Designing a Minibinder for a PTS Sugar Transporter Subunit IIA

The target was subunit IIA of a phosphotransferase system (PTS) sugar transporter from an unclassified Gemella, possibly a single domain of that protein.

Target sequence: MIVDILKVNKTENIEGVYREVADYLHTNKILADKCVFFEELKHREELGSIKIYDDVYLPHILSENILKNIILRVDGYREKVLFILIGNADEEVRSKIFRIITKLLDRNFIEELFRYSKQEFEEKIKII

The starting design was a helical minibinder of 88 residues.

Starting sequence: DIEDFIRELKELIRRLARGGGSPEERLANFFLDIFLILFWDDFEEYAKENPDDFKELERALKDYKEGRISPEEFLRRLLRIFRRVNRQ

Computed backbone of the complex, before any changes:
Amino acid sequence: MIVDILKVNKTENIEGVYREVADYLHTNKILADKCVFFEELKHREELGSIKIYDDVYLPHILSENILKNIILRVDGYREKVLFILIGNADEEVRSKIFRIITKLLDRNFIEELFRYSKQEFEEKIKII
Amino acid sequence: DIEDFIRELKELIRRLARGGGSPEERLANFFLDIFLILFWDDFEEYAKENPDDFKELERALKDYKEGRISPEEFLRRLLRIFRRVNRQ
């Protein structure tokens, strides 16, 4: 499972963040199809679960369109954005995801994740 | 019956997924949405093998449907059982 950070530049809204993320993931062969990615995110937003707090988004996609499992923190946007993108989840990945999403129920944990350096962020996710 | 409970639990999760609730409801929705996709089969197997935990969840769902507990309290009860499963 990949743990990474993407810094976005001059992004004015969440849709712009999604576009920069999609470009990054597609270029790195993590995402098969950008149009499907946007359709899946739109479907999730219609279900009403992506924006959790006024300053936190937890967008997630679990589908075959995700070629490599990734937890992606977005830096450079005014609000906190953490992507959880899962394509193929073996037992080890499923166990790790369960522990991660359980910890994300604590807002203080979310705030800590966004204060870490890249190295600290990667280390903290790996040791969960 | 466990099949009826599981169907009703999925319906509850989907209603909570519709959003517009408190931040706590949206966070529980986030958790349950991923849970339904990744862990549902394991949960179903666990519930069949652990009838006391299943009955606790069944009672909680009935209490919620009859208005005796909030969605937040139902989710706390559900998460307590899931954490017991995960503490292996």

The site on the target combined helix residues, including Arg44, Leu47, Arg94, Phe98, Ile101 and Leu105, with the strand residues His60, Leu62 and Ile84 and loop residues such as Lys51 and Ile52. The binder faced it with helix 2 and part of helix 4. None of these binders was made or assayed, and all structures and outcomes were computed. Each step introduced one mutation into the baseline, the best binder so far, and was judged against it.

Step 1. The mutation Ile37Ser replaced a helix 2 side chain that lay against target Leu62. Predicted binding was essentially unchanged, and the baseline was kept. The small, polar serine only grazed Leu62, suggesting that this hydrophobic contact contributed little.

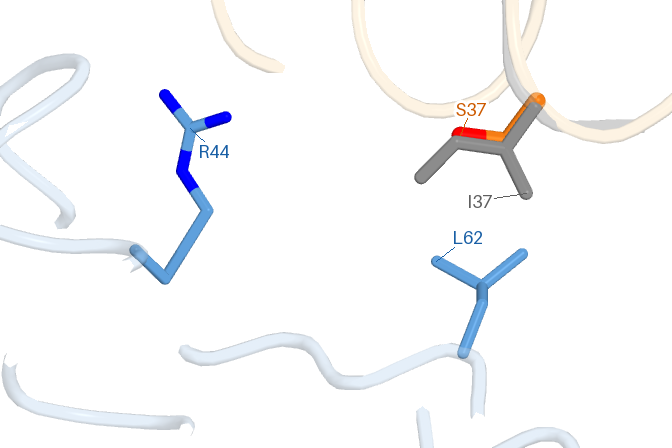
Ile37Ser beside target Arg44 and Leu62, with the old side chain in gray, the new one in orange and target residues in blue. Dashes in these pictures mark polar contacts in a single prediction; only those that persist from model to model count as bonds in the text.

Step 2. Phe35, also in helix 2, rested on target Phe98 and was mutated to isoleucine (Phe35Ile). The change was predicted to destabilize the complex. Isoleucine still touched Phe98 and also reached target Ile101, but binder Ile34 lost its contact with target Leu62. A branched side chain may have been a poor substitute for one aromatic ring meeting another.

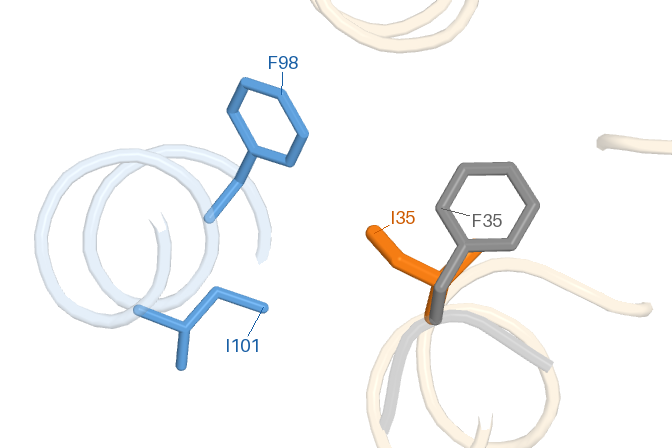
Phe35Ile with target Phe98 and Ile101.

Step 3. Asp33Trp altered a helix 2 residue that formed a salt bridge with target Arg44 and a hydrogen bond to target His60. Predicted binding was reduced. Tryptophan leaned on Arg44 and Leu47 of the target but made neither polar interaction, and its added surface apparently could not make up for them.

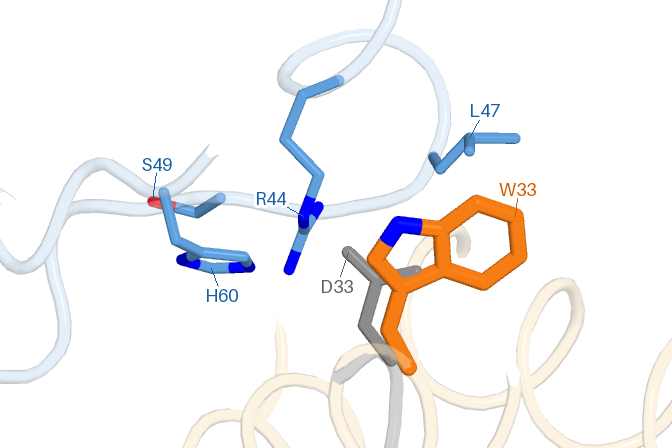
Asp33Trp among target Arg44, Leu47, Ser49 and His60.

Step 4. In helix 1, Arg18 brushed target Leu47 and Gly48. With Arg18Gln, predicted binding stayed about the same, so arginine remained. Glutamine kept only a faint contact with Leu47, and the positive charge seemed dispensable at this edge of the site.

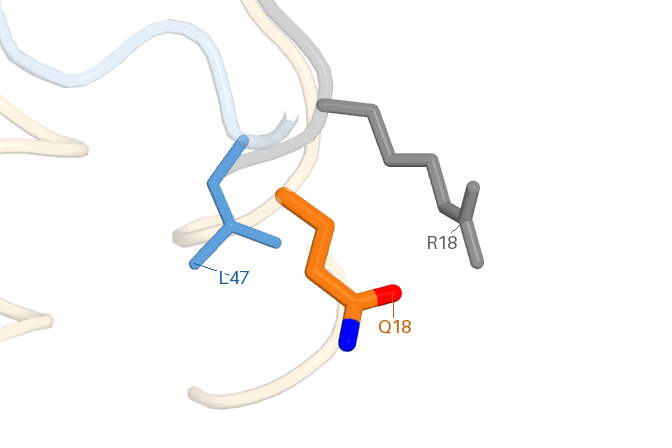
Arg18Gln next to target Leu47.

Step 5. Ile34Thr changed a helix 2 residue nestled against target His60, Leu62 and Ile101. This mutation was predicted to destabilize the complex. Of those three partners, threonine retained only Ile101. Being shorter and more polar, it probably left a largely hydrophobic hollow underfilled.

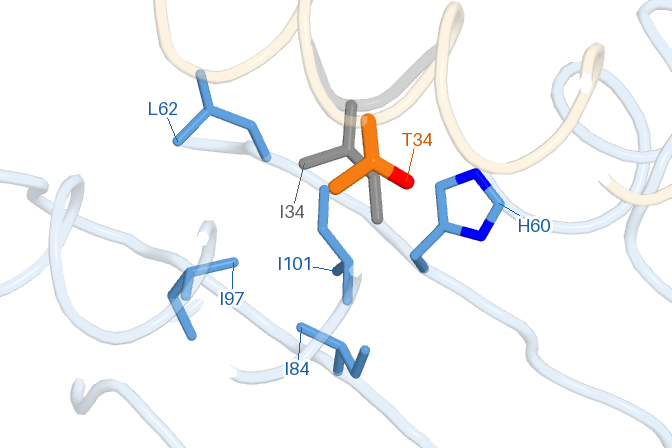
Ile34Thr with target His60, Leu62, Ile84, Ile97 and Ile101.

Step 6. Arg26 of helix 2 hydrogen-bonded to the backbone of target Lys51 and Ile52 and also lay along Ile52. The mutation Arg26Phe sharply reduced predicted binding. The mutant could not be placed on the target reliably, so its contacts were unknown. A phenylalanine side chain cannot donate hydrogen bonds, and the likely cost was the binder's hold on this loop.

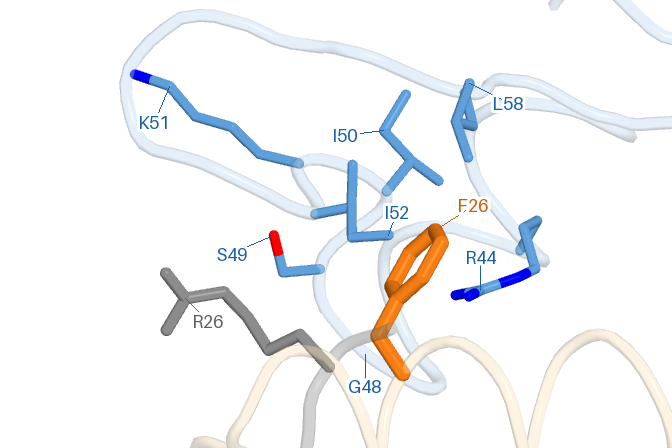
Arg26Phe near target Arg44, Lys51, Ile52 and neighboring residues.

Step 7. Asp33Asn exchanged the partner of target Arg44 and His60 for a neutral residue of similar size. Predicted binding was reduced. Asparagine touched Arg44 and hydrogen-bonded to the backbone of target Leu47, but both original polar interactions disappeared, as did the hydrogen bonds from binder Arg26 to the target loop. Together with step 3, this suggested that the position needed the carboxylate itself.

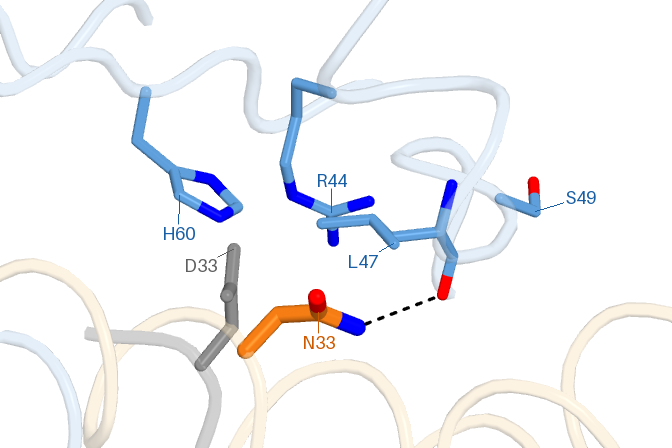
Asp33Asn among target Arg44, Leu47, Ser49 and His60.

Step 8. Ile34Val removed a single methyl group from the side chain that met target His60, Leu62 and Ile101. The complex was predicted to be destabilized. Valine kept His60 and Ile101 but fell short of Leu62. Since valine is nonpolar and threonine had lost the same contact, insufficient length was the simplest explanation for both results.

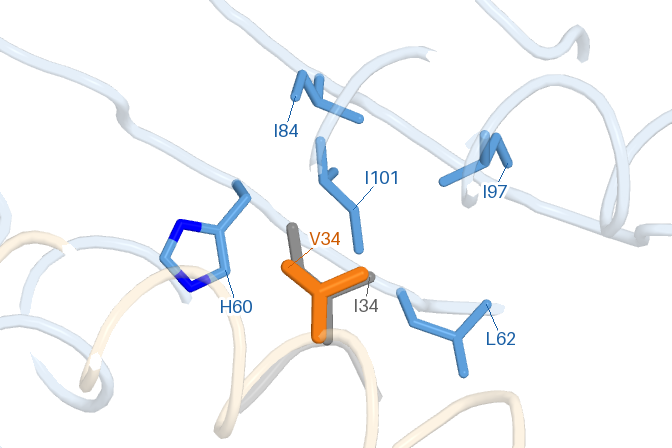
Ile34Val with target His60, Leu62, Ile84, Ile97 and Ile101.

Step 9. Ala17, in helix 1, lay just within reach of target Leu47, Gly48 and Ser49. Mutating it to arginine (Ala17Arg) reduced predicted binding. Arginine found no lasting partner, while binder Leu38 lost a backbone hydrogen bond to target Arg94 and binder Asn86 left target Phe98. The larger residue may have shifted the binder, although the local contacts did not show how.

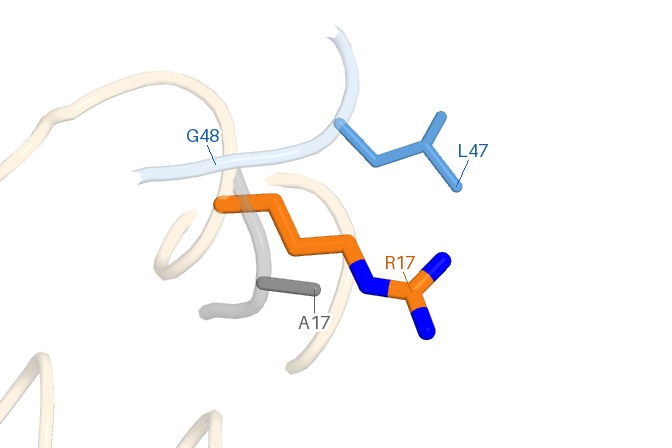
Ala17Arg beside target Leu47 and Gly48.

Step 10. Asp42Lys reversed the charge of a helix 2 residue that formed a salt bridge with target Arg94. Predicted binding was about the same, and aspartate was retained. Lysine paired with target Glu91 instead. With both charges available nearby, one salt bridge apparently stood in for the other.

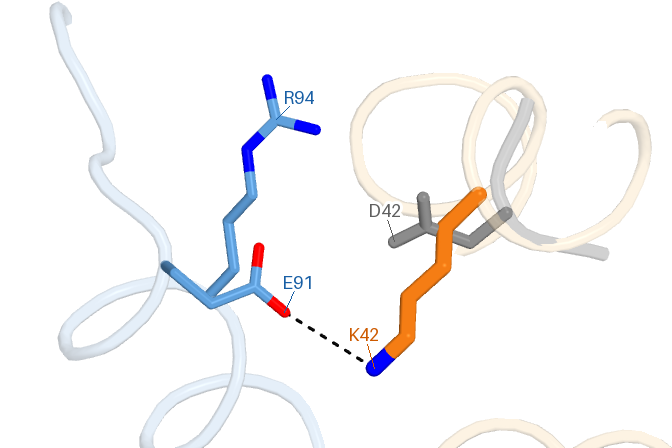
Asp42Lys with target Glu91 and Arg94.

Step 11. Leu38 of helix 2 sat against target Leu62 and Ile97, and its backbone hydrogen-bonded to target Arg94. Leu38Phe was predicted to destabilize the complex greatly. The ring kept both hydrophobic partners and added target Ile86 and Ala89, but the hydrogen bond was gone. Farther along the helix, binder Pro23, Arg26 and Phe30 each lost a contact, although the latter two found new ones. The extra bulk probably pushed the helix out of its seat.

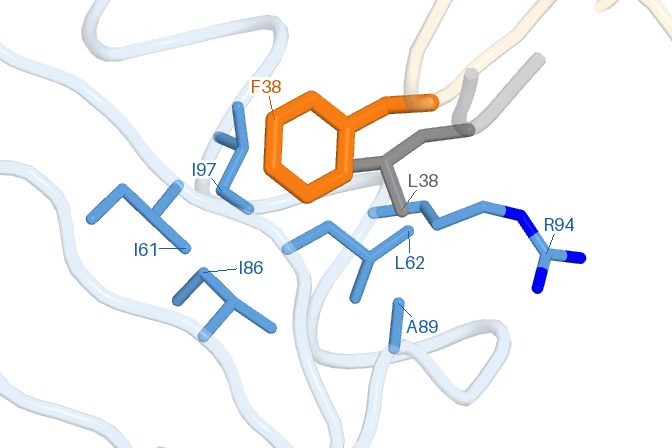
Leu38Phe with target Leu62, Ile86, Ala89, Arg94 and Ile97.

Step 12. In helix 4, Leu79 made contact with target Leu105 and was replaced by its isomer (Leu79Ile). Predicted binding was improved, and this design became the baseline. Isoleucine scarcely reached Leu105, so the contacts did not explain the gain. A change in packing between the binder's own helices was one possibility.

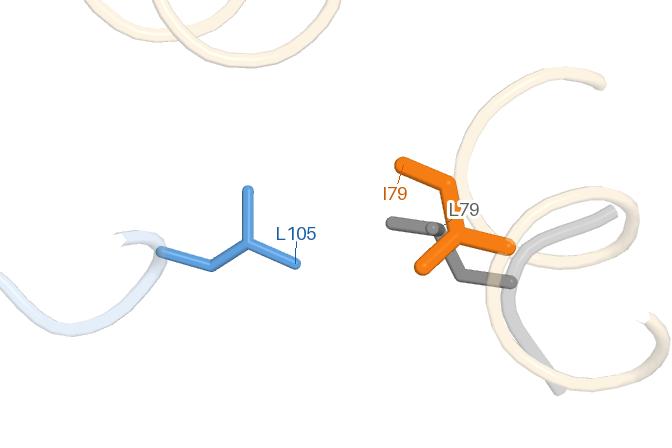
Leu79Ile next to target Leu105.

Step 13. Asn29Trp enlarged a helix 2 residue that had only glancing contact with target Arg44. Relative to the Ile79 baseline, predicted binding was greatly reduced. Tryptophan pressed against Arg44, while binder Ile34 lost target Leu62. The large ring may have crowded this polar region and disturbed the neighboring packing.

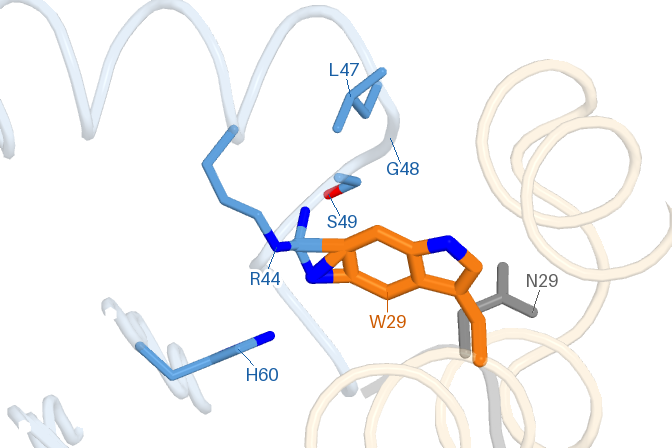
Asn29Trp among target Arg44, Leu47, Gly48, Ser49 and His60.

Step 14. Phe39, in helix 2, lay against target Arg94 and Phe98, and Phe39Tyr added a hydroxyl group to its ring. The mutation was predicted to destabilize the complex severely. Tyrosine kept Arg94, but both it and binder Phe35 lost contact with Phe98. The hydroxyl was probably hard to accommodate there and disrupted the cluster of aromatic rings.

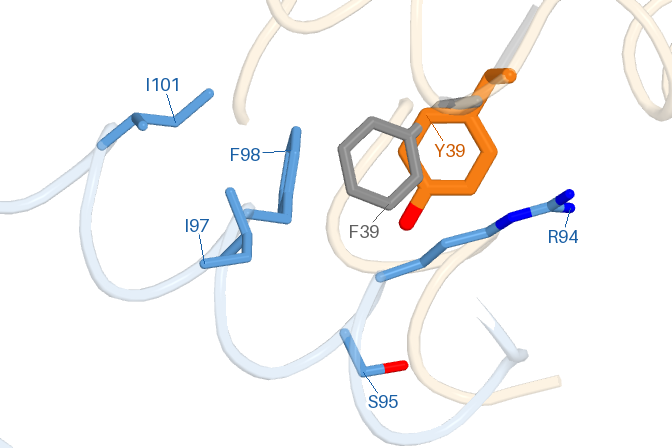
Phe39Tyr with target Arg94, Ser95, Ile97, Phe98 and Ile101.

Step 15. Phe30 of helix 2 was surrounded by target Leu58, His60, Ile84, Ile101 and Leu104. With Phe30Met, predicted binding fell steeply. Methionine kept Leu58 and His60 but traded the other three for target Ile50 and Ile52, and binder Ile34 again lost target Leu62. A slender, flexible chain seemed unable to fill this pocket as the rigid ring had.

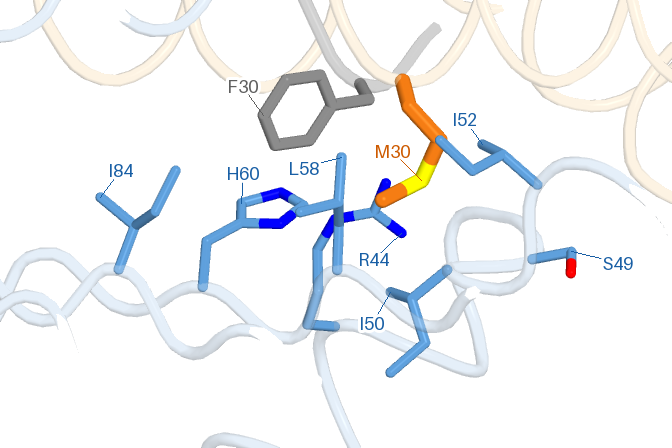
Phe30Met with target Ile50, Ile52, Leu58, His60 and Ile84.

Step 16. Arg83Leu changed a helix 4 residue that rested on target Phe98. It was predicted to stabilize the complex and was carried into the baseline. Leucine kept the Phe98 contact and added target Thr102. A compact, nonpolar side chain probably suited this mostly hydrophobic face better than a long, charged one.

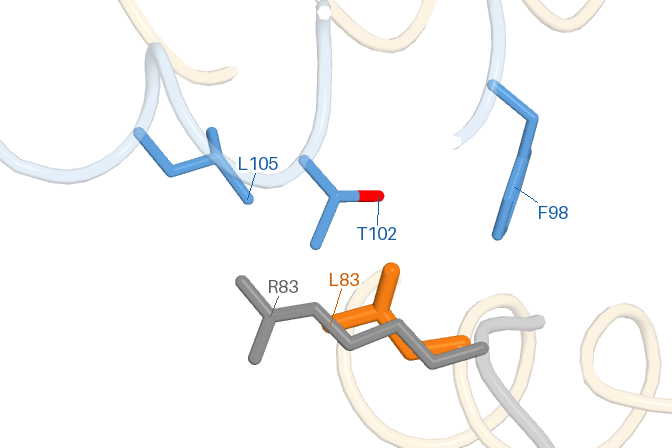
Arg83Leu with target Phe98, Thr102 and Leu105.

The best design overall carried Leu79Ile and Arg83Leu. Its predicted binding was greatly improved over that of the starting design, and its interface was modelled with confidence.

Final sequence: DIEDFIRELKELIRRLARGGGSPEERLANFFLDIFLILFWDDFEEYAKENPDDFKELERALKDYKEGRISPEEFLRRLIRIFLRVNRQ

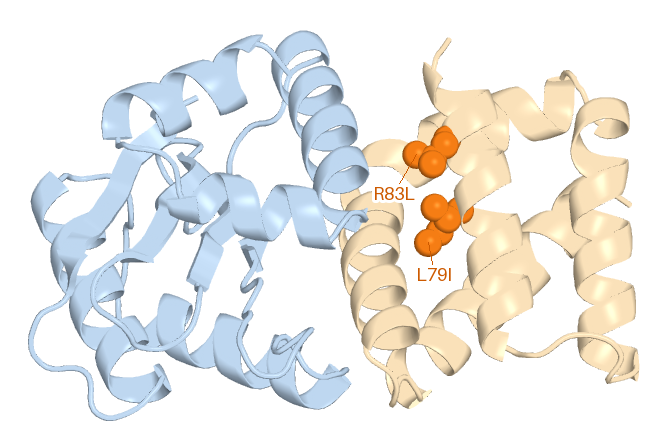
The final complex, with the target in pale blue, the binder in pale orange and the side chains that differ from the start as orange spheres.

For this target, the predictions favored a closely fitted hydrophobic face on binder helix 2. Phe30 supplied a ring for the pocket lined by target Leu58, Ile84 and Ile101, while Ile34 and Leu38 supplied aliphatic side chains of matching size beside target Leu62. Binder Phe35 and Phe39 gathered around target Phe98, joined by a nonpolar Leu83 from helix 4, where isoleucine was also preferred at position 79. Two polar anchors completed the interface: binder Arg26 as a hydrogen bond donor to the backbone of target Lys51 and Ile52, and binder Asp33 as an acidic partner for target Arg44 and His60.

Binder positions 18, 37 and 42 tolerated the substitutions tried. The predictions argued against removing either anchor, replacing the rings at 30 or 35 with nonaromatic side chains, shortening Ile34, adding a hydroxyl at 39, or introducing bulk at 17, 29 or 38.